Scientist: Let's start with the surface the binder covers. The target is a nucleotidyl transferase AbiEii/AbiGii toxin family protein from Bacteria, and the binder is an antibody Fv. What does that surface offer? The sequences are numbered sequentially along each chain.

Target sequence: MNMKTLAEKIETIIKRNIATTRMRDFYDVYILYKLYEEKINIETLKEAIKNTSRKRNSQKDMDDYDEILEDIITDEYLRQNWENYLRDNPYVGDLLFDETINVLSEILNSIYK

Starting binder, heavy and light chains: VH: EVKLVESGGGLVQPGGSLSLSCAASGFDFDSYQMTWVRQPPGKALEWLALINFYSDDLTTEYSASVKGRFTISRDNSQSILYLQMNALRAEDSATYYCTREGEYGPYLAYWGQGTTLTVSS VL: DIQMTQSPASLSVSVGETVTITCRATKNIYNFLAWYQQKQGRSPQLLVYAANKLADGVPSRFSGSGSGTQFSLRINSLQSEDFGNYYCQHYWSEISTFGGGTKLEIK

A model of the two together, with the target as the first chain:
Amino acid sequence: MNMKTLAEKIETIIKRNIATTRMRDFYDVYILYKLYEEKINIETLKEAIKNTSRKRNSQKDMDDYDEILEDIITDEYLRQNWENYLRDNPYVGDLLFDETINVLSEILNSIYK
Amino acid sequence: EVKLVESGGGLVQPGGSLSLSCAASGFDFDSYQMTWVRQPPGKALEWLALINFYSDDLTTEYSASVKGRFTISRDNSQSILYLQMNALRAEDSATYYCTREGEYGPYLAYWGQGTTLTVSS
Amino acid sequence: DIQMTQSPASLSVSVGETVTITCRATKNIYNFLAWYQQKQGRSPQLLVYAANKLADGVPSRFSGSGSGTQFSLRINSLQSEDFGNYYCQHYWSEISTFGGGTKLEIK
């Protein structure tokens, strides 16, 4: 997965807010950031996120990422979707939904703060 | 101006195959999720399939009514959306619409004029 | 899958009246609900997204309301061009569904 697609996943998660139901995107962001950190160029990722949000008219949503991630992490339907995703994809293991949100917060803090 | 133009509809026998295309213009095609919707004559709209826009991770979803028989695809270089339809049945007779997602979610902000498929003996 | 139940199936009204169409979801879809208008022989057009936000160019006599599982589309002071079919659609999940439609006819 290239930095453009990683940026597209992050942007889509934020833009869709609690309508974000593709749990694989949460997993992919976590895995690339935590386990393949040396393959991530953070400046390239930052530029890709800004380009994606400009093209998709989500720059205002991206500015509100903290509030949006808080809404996502507290949503019971999304938590149930994550549990269903774990059940259907045993290779994911014991990864918590909260851990995926923390990674998203860490990435976006480094870009916007 | 966003423009979506479907083509490829026609008359097909049961069990046959047909490919629909949708020419898109007026927007950055490779930045948007696309959806096919159909409407049998005199009946309600039916959501069929989507394809996302991710550069190297295109994902598709299908309604249960067409999964396994229909394949959605896109050619970003030509700005064309496709729907390959196999194992056609009489209940697949409908007008087929190409649609683009909205700016703030996957609601269907733009619609083509539709192309009509008739499946009969 | 989330099912959408739309009512009434048809409605016969006069120009100038106010109408309300309802849509019920089988699960909480928050505000991820859209309404579409389809005039005879035409393609559908977006009227409302996010339950209550009017699409560009839609007259202010249209309004959407609701959240969770119950939603409404209201048309104040009905005009002759408003007759046709109306559909709700959830977009809460990857796989989406439409309501069965409401036919709005002139009395």

Colleague: It is mostly helical, with one short loop, and rich in lysine and arginine, though acidic residues are scattered among them. The heavy chain covers most of it. Asp57 in CDR-H2 forms salt bridges with target Lys9 and Arg24, while Glu101 and Glu103 in CDR-H3 reach target Arg16, Arg56 and Lys15. The light chain rests aromatic side chains near target Ile18, Ala19 and Tyr77. All of this is computational: models generated the complexes, and the binding effects were predicted by scoring them, not measured.

Scientist: The first variant puts leucine in place of heavy-chain Phe53, glutamate in place of light-chain Tyr30 and phenylalanine in place of light-chain Ser93. How does it do?

Colleague: It underperforms the template in silico by a wide margin, so the template stays. Phe53, in CDR-H2, packs against target Glu8 and Arg56. Tyr30, in CDR-L1, packs on target Ile18 and hydrogen-bonds to target Asp75, while Ser93 only grazes target Thr21. The variant's complex isn't modelled confidently enough to read new contacts. One plausible factor is that Glu30 would bring negative charge towards Asp75, but the three mutations can't be separated.

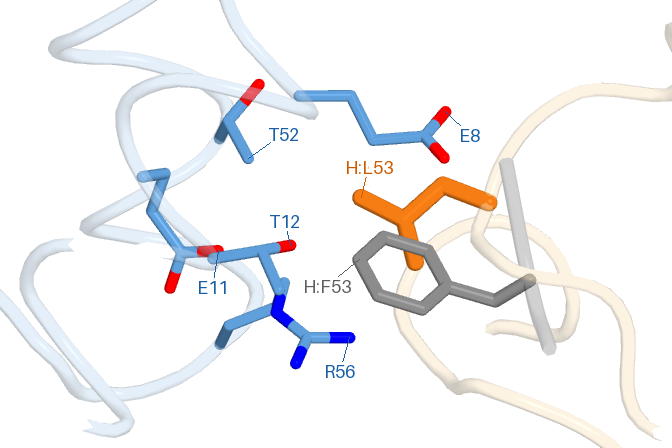
Leucine in place of heavy-chain Phe53, with target residues Glu8, Thr12 and Arg56 among those drawn; the old side chain is gray, the new one orange and the target's residues blue. In every panel, a dashed line is a polar contact in that particular model; some don't hold up in repeat predictions, and the text doesn't count them.

Scientist: Next, three acidic mutations in the heavy chain: glutamate in place of Gln33, aspartate in place of Asn52 and aspartate in place of Pro106. What happens against this basic surface?

Colleague: The predicted effect is strongly negative, and the template is kept. Gln33 gives up a hydrogen bond to target Arg16, and Glu33 forms a salt bridge with target Arg22. Asp52 also pairs with Arg22, which Asn52 hardly reaches. At 106, packing on Arg16 gives way to a hydrogen bond with target Thr21. The binder also shifts on the surface, and Phe53 no longer packs on Glu8. The new contacts look favorable one by one, so they don't explain the result.

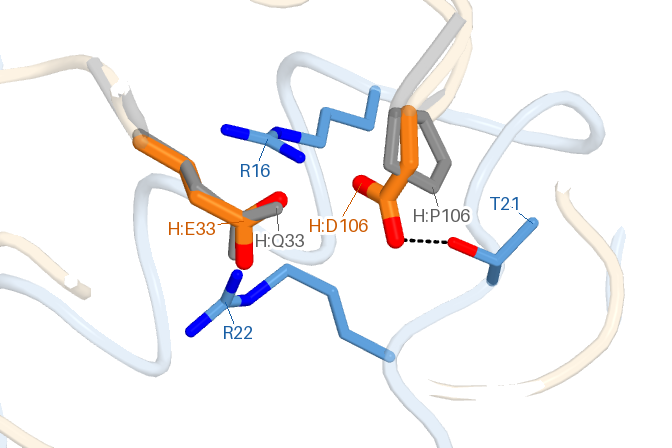
Aspartate in place of heavy-chain Pro106 and glutamate in place of heavy-chain Gln33, with target Arg16, Thr21 and Arg22; the old binder is laid onto the new pose.

Scientist: What about arginine in place of heavy-chain Tyr104, together with leucine in place of light-chain Trp92?

Colleague: This variant outperforms the template in silico, so both mutations carry forward. Tyr104, in CDR-H3, makes only slight contact with target Lys15 and Asn57, whereas Arg104 forms a salt bridge with target Asp61. In CDR-L3, Trp92 packs on Ile18, Ala19 and Tyr77, and Leu92 keeps only Tyr77. The new pairing of opposite charges may outweigh the lost packing, though the pair was scored together.

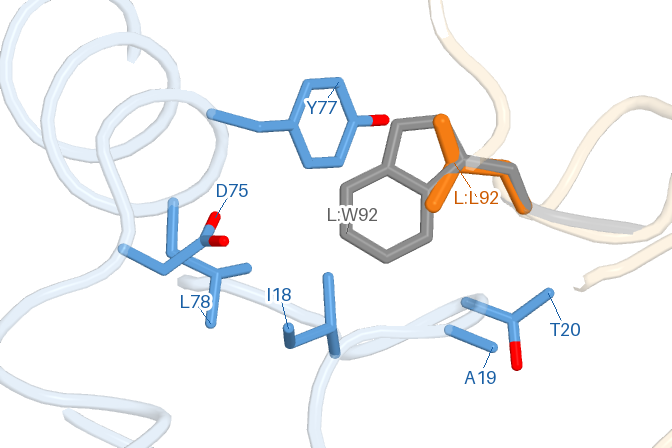
Leucine in place of light-chain Trp92, with target Ile18, Ala19 and Tyr77 among the residues drawn.

Scientist: On that new template, try glutamate in place of heavy-chain Gln33, aspartate in place of heavy-chain Asn52 and phenylalanine in place of light-chain Tyr30.

Colleague: The variant is predicted to destabilize the complex, by a large amount, and the template stands. Glu33 again exchanges the hydrogen bond to Arg16 for a salt bridge with Arg22. Asp52 merely grazes Arg22 this time. Phe30 still packs on Tyr77 but loses its contacts with Ile18 and Asp75, the latter as expected for a side chain without a hydroxyl. Which mutation does the harm is unresolved.

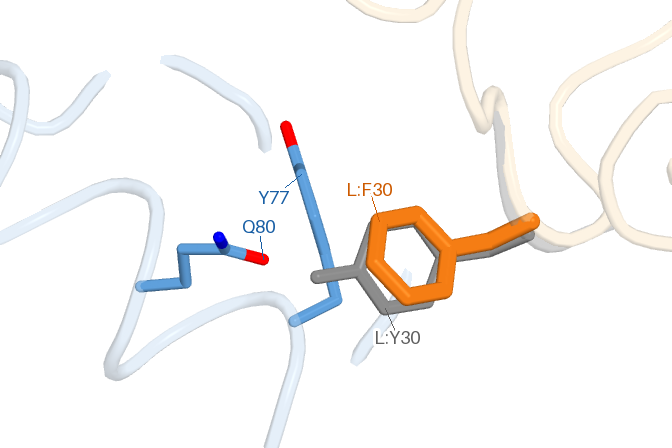
Phenylalanine in place of light-chain Tyr30, with target Tyr77 and Gln80; the old binder is laid onto the new pose.

Scientist: And phenylalanine in place of light-chain Tyr30 with threonine in place of light-chain Ile95?

Colleague: The predicted effect is negative, so neither mutation is kept. Residue 95, in CDR-L3, has no steady target contact before or after. Phe30 retains Tyr77 but gives up Ile18 and the hydrogen bond to Asp75. Losing that polar contact may contribute, even though heavy-chain Glu103 gains a salt bridge with Lys15.

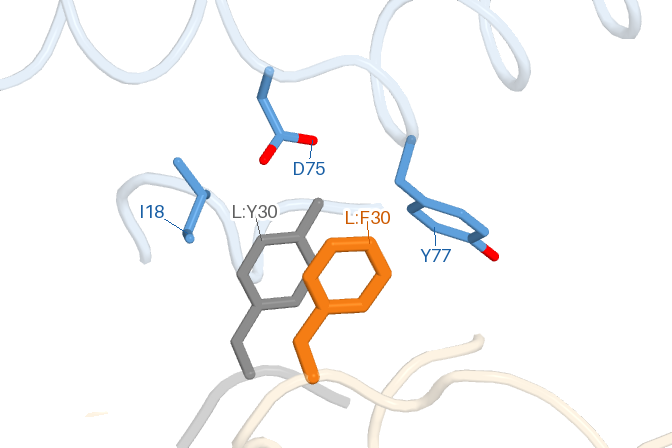
Phenylalanine in place of light-chain Tyr30, with target Ile18, Asp75 and Tyr77.

Scientist: Now two CDR-L3 mutations: glutamate in place of light-chain Tyr91 and leucine in place of light-chain Ser93.

Colleague: In silico, this one falls far short of the template, which remains in place. Tyr91's slight touch on Ala19 disappears. Ser93 grazes Tyr77, and Leu93 grazes Thr21 and Asn81 instead. The larger changes are elsewhere: Arg104 loses its salt bridge with Asp61, and Leu92 its packing on Tyr77. Those losses fit the result, but they don't show which mutation causes them.

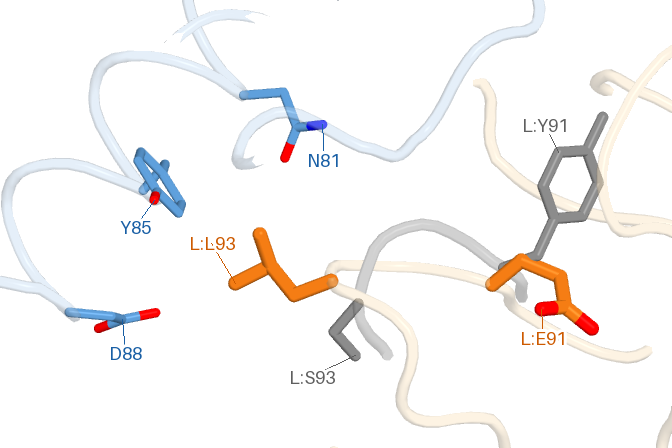
Leucine in place of light-chain Ser93 and glutamate in place of light-chain Tyr91, with target Asn81, Tyr85 and Asp88; the old binder is laid onto the new pose.

Scientist: Consider aspartate in place of heavy-chain Asn52, serine in place of heavy-chain Gly105 and phenylalanine in place of light-chain Tyr30.

Colleague: This variant is predicted to stabilize the complex relative to the template, and all three mutations carry forward. Asn52 has no steady contact, but Asp52 forms a salt bridge with Arg22. Gly105 has no side chain to offer, and Ser105 hydrogen-bonds to the backbone of Ala19. Phe30 exchanges Ile18 and Asp75 for packing on Tyr77 and Gln80. The pose shifts too, bringing heavy-chain Asp30 into a salt bridge with target Lys55. Added charge pairing is a reasonable explanation, but the three mutations share the credit.

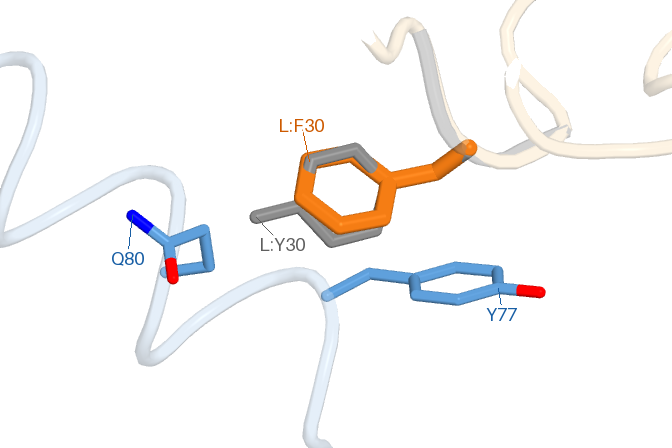
Phenylalanine in place of light-chain Tyr30, with target Tyr77 and Gln80; the old binder is laid onto the new pose.

Scientist: Does a longer acid work in CDR-H2? This variant has glutamate in place of heavy-chain Asp57, plus tryptophan in place of light-chain Tyr91.

Colleague: The predicted effect is strongly negative, and the template is unchanged. Asp57 bridges both Lys9 and Arg24, while Glu57 keeps only Lys9 and still sits near the like charge of target Asp28. Trp91 grazes Thr21 just as Tyr91 does. Heavy-chain Asp28 also loses its salt bridge with Lys55. The extra length of glutamate may suit this spot less well, though Trp91 could contribute.

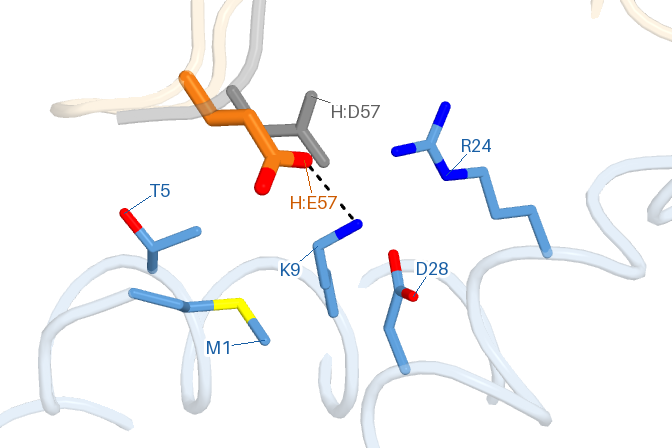
Glutamate in place of heavy-chain Asp57, with target Lys9, Arg24 and Asp28 among the residues drawn.

Scientist: Then asparagine in place of heavy-chain Asp52, lysine in place of light-chain Asn31 and asparagine in place of light-chain Ser93?

Colleague: It underperforms in silico, and the template stays. Asn52 barely reaches Arg22, where Asp52 forms a salt bridge. Lys31 loses the packing that Asn31 has on Tyr77, and residue 93 lacks steady contact either way. Neutral asparagine cannot replace the charge pairing at 52, which may be part of the cost.

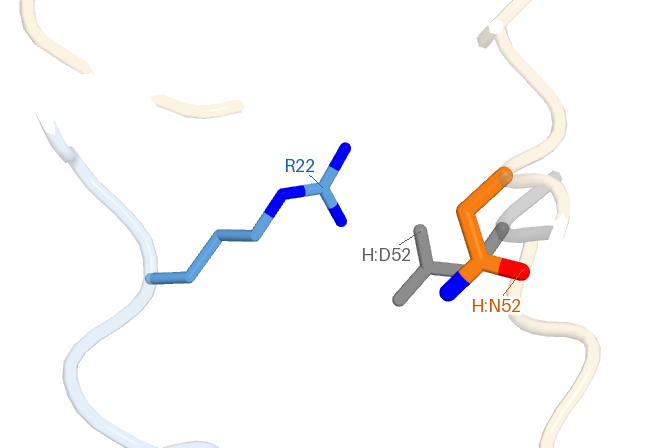
Asparagine in place of heavy-chain Asp52, with target Arg22.

Scientist: How about tyrosine in place of heavy-chain Phe53 and asparagine in place of heavy-chain Ser105?

Colleague: The pair is predicted to destabilize the complex markedly, so the template holds. Phe53 packs on Arg22 and Arg56. Tyr53 keeps Arg56 and adds hydrogen bonds to Thr12 and Arg56. Ser105's hydrogen bond to the Ala19 backbone fades to a slight touch with Asn105. That loss may matter, but the two effects aren't separated.

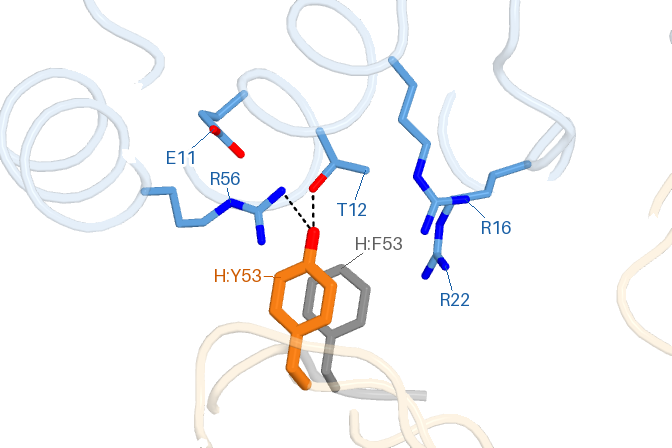
Tyrosine in place of heavy-chain Phe53, with target Thr12, Arg22 and Arg56 among the residues drawn.

Scientist: Next come proline in place of heavy-chain Ser31, serine in place of heavy-chain Thr59 and phenylalanine in place of light-chain Leu92.

Colleague: The predicted effect is negative, and large; nothing is carried forward. Pro31 still packs on Arg56 but, having no hydroxyl, loses the hydrogen bond. Ser59 keeps Thr59's hydrogen bond to Arg24. Phe92 gains packing on Tyr77 and a backbone hydrogen bond to it. The lost bond at 31 may count, but it hardly seems enough to explain so large a drop.

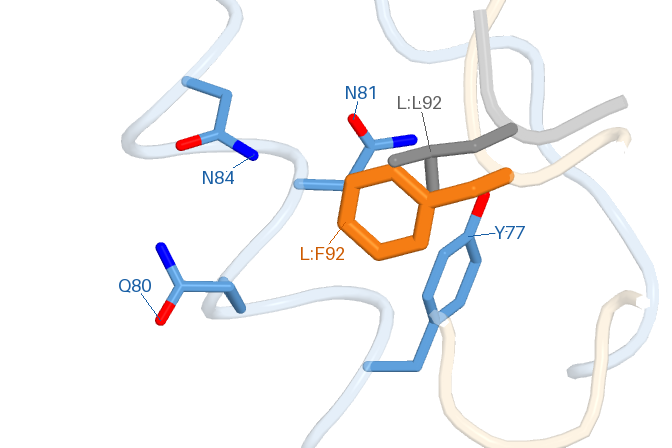
Phenylalanine in place of light-chain Leu92, with target Tyr77, Gln80 and Asn81 among the residues drawn.

Scientist: What do lysine in place of heavy-chain Ser55 and tyrosine in place of light-chain Phe30 do?

Colleague: Together they underperform the template in silico, and it is retained. Ser55 packs on target Lys4 and hydrogen-bonds to Glu8 through both side chain and backbone. Lys55 only grazes Asn2, Thr5 and Glu8. Tyr30 keeps Tyr77 but not Gln80. The bulkier lysine may not fit where the small serine does, though Tyr30 may also play a part.

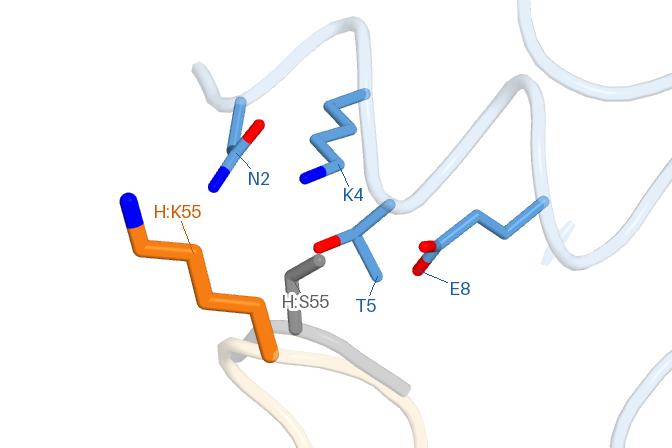
Lysine in place of heavy-chain Ser55, with target Asn2, Lys4, Thr5 and Glu8.

Scientist: And threonine in place of heavy-chain Ser31 with lysine in place of light-chain Asn31?

Colleague: The variant is predicted to destabilize the complex, leaving the template as it was. Thr31 packs on target Lys55 and Arg56 but lacks Ser31's hydrogen bond to Arg56. Light-chain Lys31 only brushes Tyr77, where Asn31 packs. Weaker contact at both positions may explain the drop.

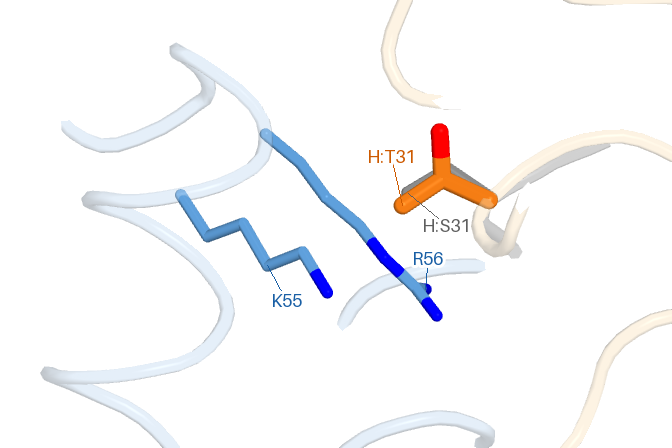
Threonine in place of heavy-chain Ser31, with target Lys55 and Arg56.

Scientist: One more combination: glutamate in place of heavy-chain Asp57, tyrosine in place of heavy-chain Arg104 and valine in place of light-chain Phe30.

Colleague: The predicted effect is negative, and the template stays. Glu57 again keeps Lys9 but not Arg24. Tyr104 packs on Lys15 and Arg16 but loses the salt bridge with Asp61 and the hydrogen bond to the Lys15 backbone. Val30 packs on Tyr77 and Gln80, as Phe30 does. The missing charge pairs are the likeliest reason, without showing which matters more.

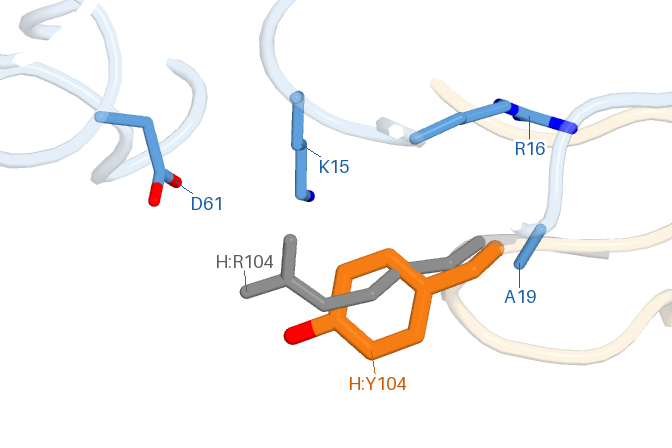
Tyrosine in place of heavy-chain Arg104, with target Lys15, Arg16, Ala19 and Asp61.

Scientist: So which design comes out ahead overall?

Colleague: The one combining Asp52, Arg104 and Ser105 in the heavy chain with Phe30 and Leu92 in the light chain. It outperforms the starting design in silico by a wide margin.

Final design, heavy and light chains: VH: EVKLVESGGGLVQPGGSLSLSCAASGFDFDSYQMTWVRQPPGKALEWLALIDFYSDDLTTEYSASVKGRFTISRDNSQSILYLQMNALRAEDSATYYCTREGERSPYLAYWGQGTTLTVSS VL: DIQMTQSPASLSVSVGETVTITCRATKNIFNFLAWYQQKQGRSPQLLVYAANKLADGVPSRFSGSGSGTQFSLRINSLQSEDFGNYYCQHYLSEISTFGGGTKLEIK

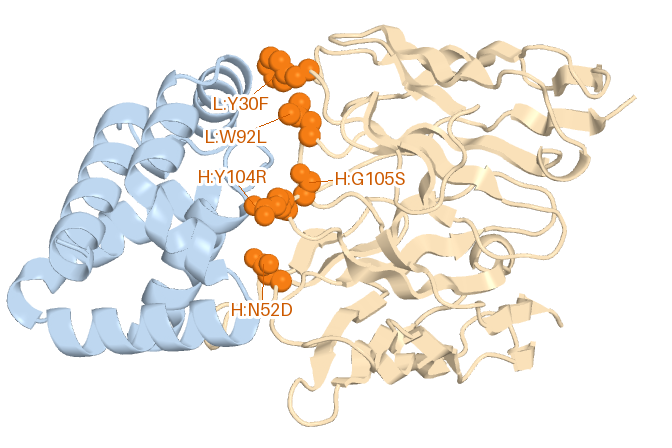
The whole final complex, with the target in pale blue, the binder in pale orange and the side chains that differ from the start as orange spheres.

Scientist: What does this target want from a binder?

Colleague: The predictions favor a heavy chain whose charges match the surface. In CDR-H2, that means short acids: Asp52 for Arg22, and Asp57 for Lys9 and Arg24. Both variants with Glu57 do worse, always alongside other mutations. Asp52 appears in losing variants too, so it isn't sufficient alone. Keep Ser55 small and polar beside Lys4 and Glu8, and aromatic Phe53 near Arg56.

In CDR-H1, Ser31 suits Arg56 better than proline or threonine in the combinations tried. In CDR-H3, the predictions favor acids at 101 and 103 for the basic residues, Arg104 for Asp61 and a small hydroxyl side chain at 105 for the Ala19 backbone.

The light chain needs modest packing around Tyr77. Phe30 and Leu92 serve in the final design, but Phe30 also appears in losing variants, so its value depends on context. Avoid lysine at light-chain 31, which twice coincides with weaker contact and a worse prediction. Be wary of acid everywhere, too: Glu33 pairs with Arg22, yet both variants carrying it do far worse.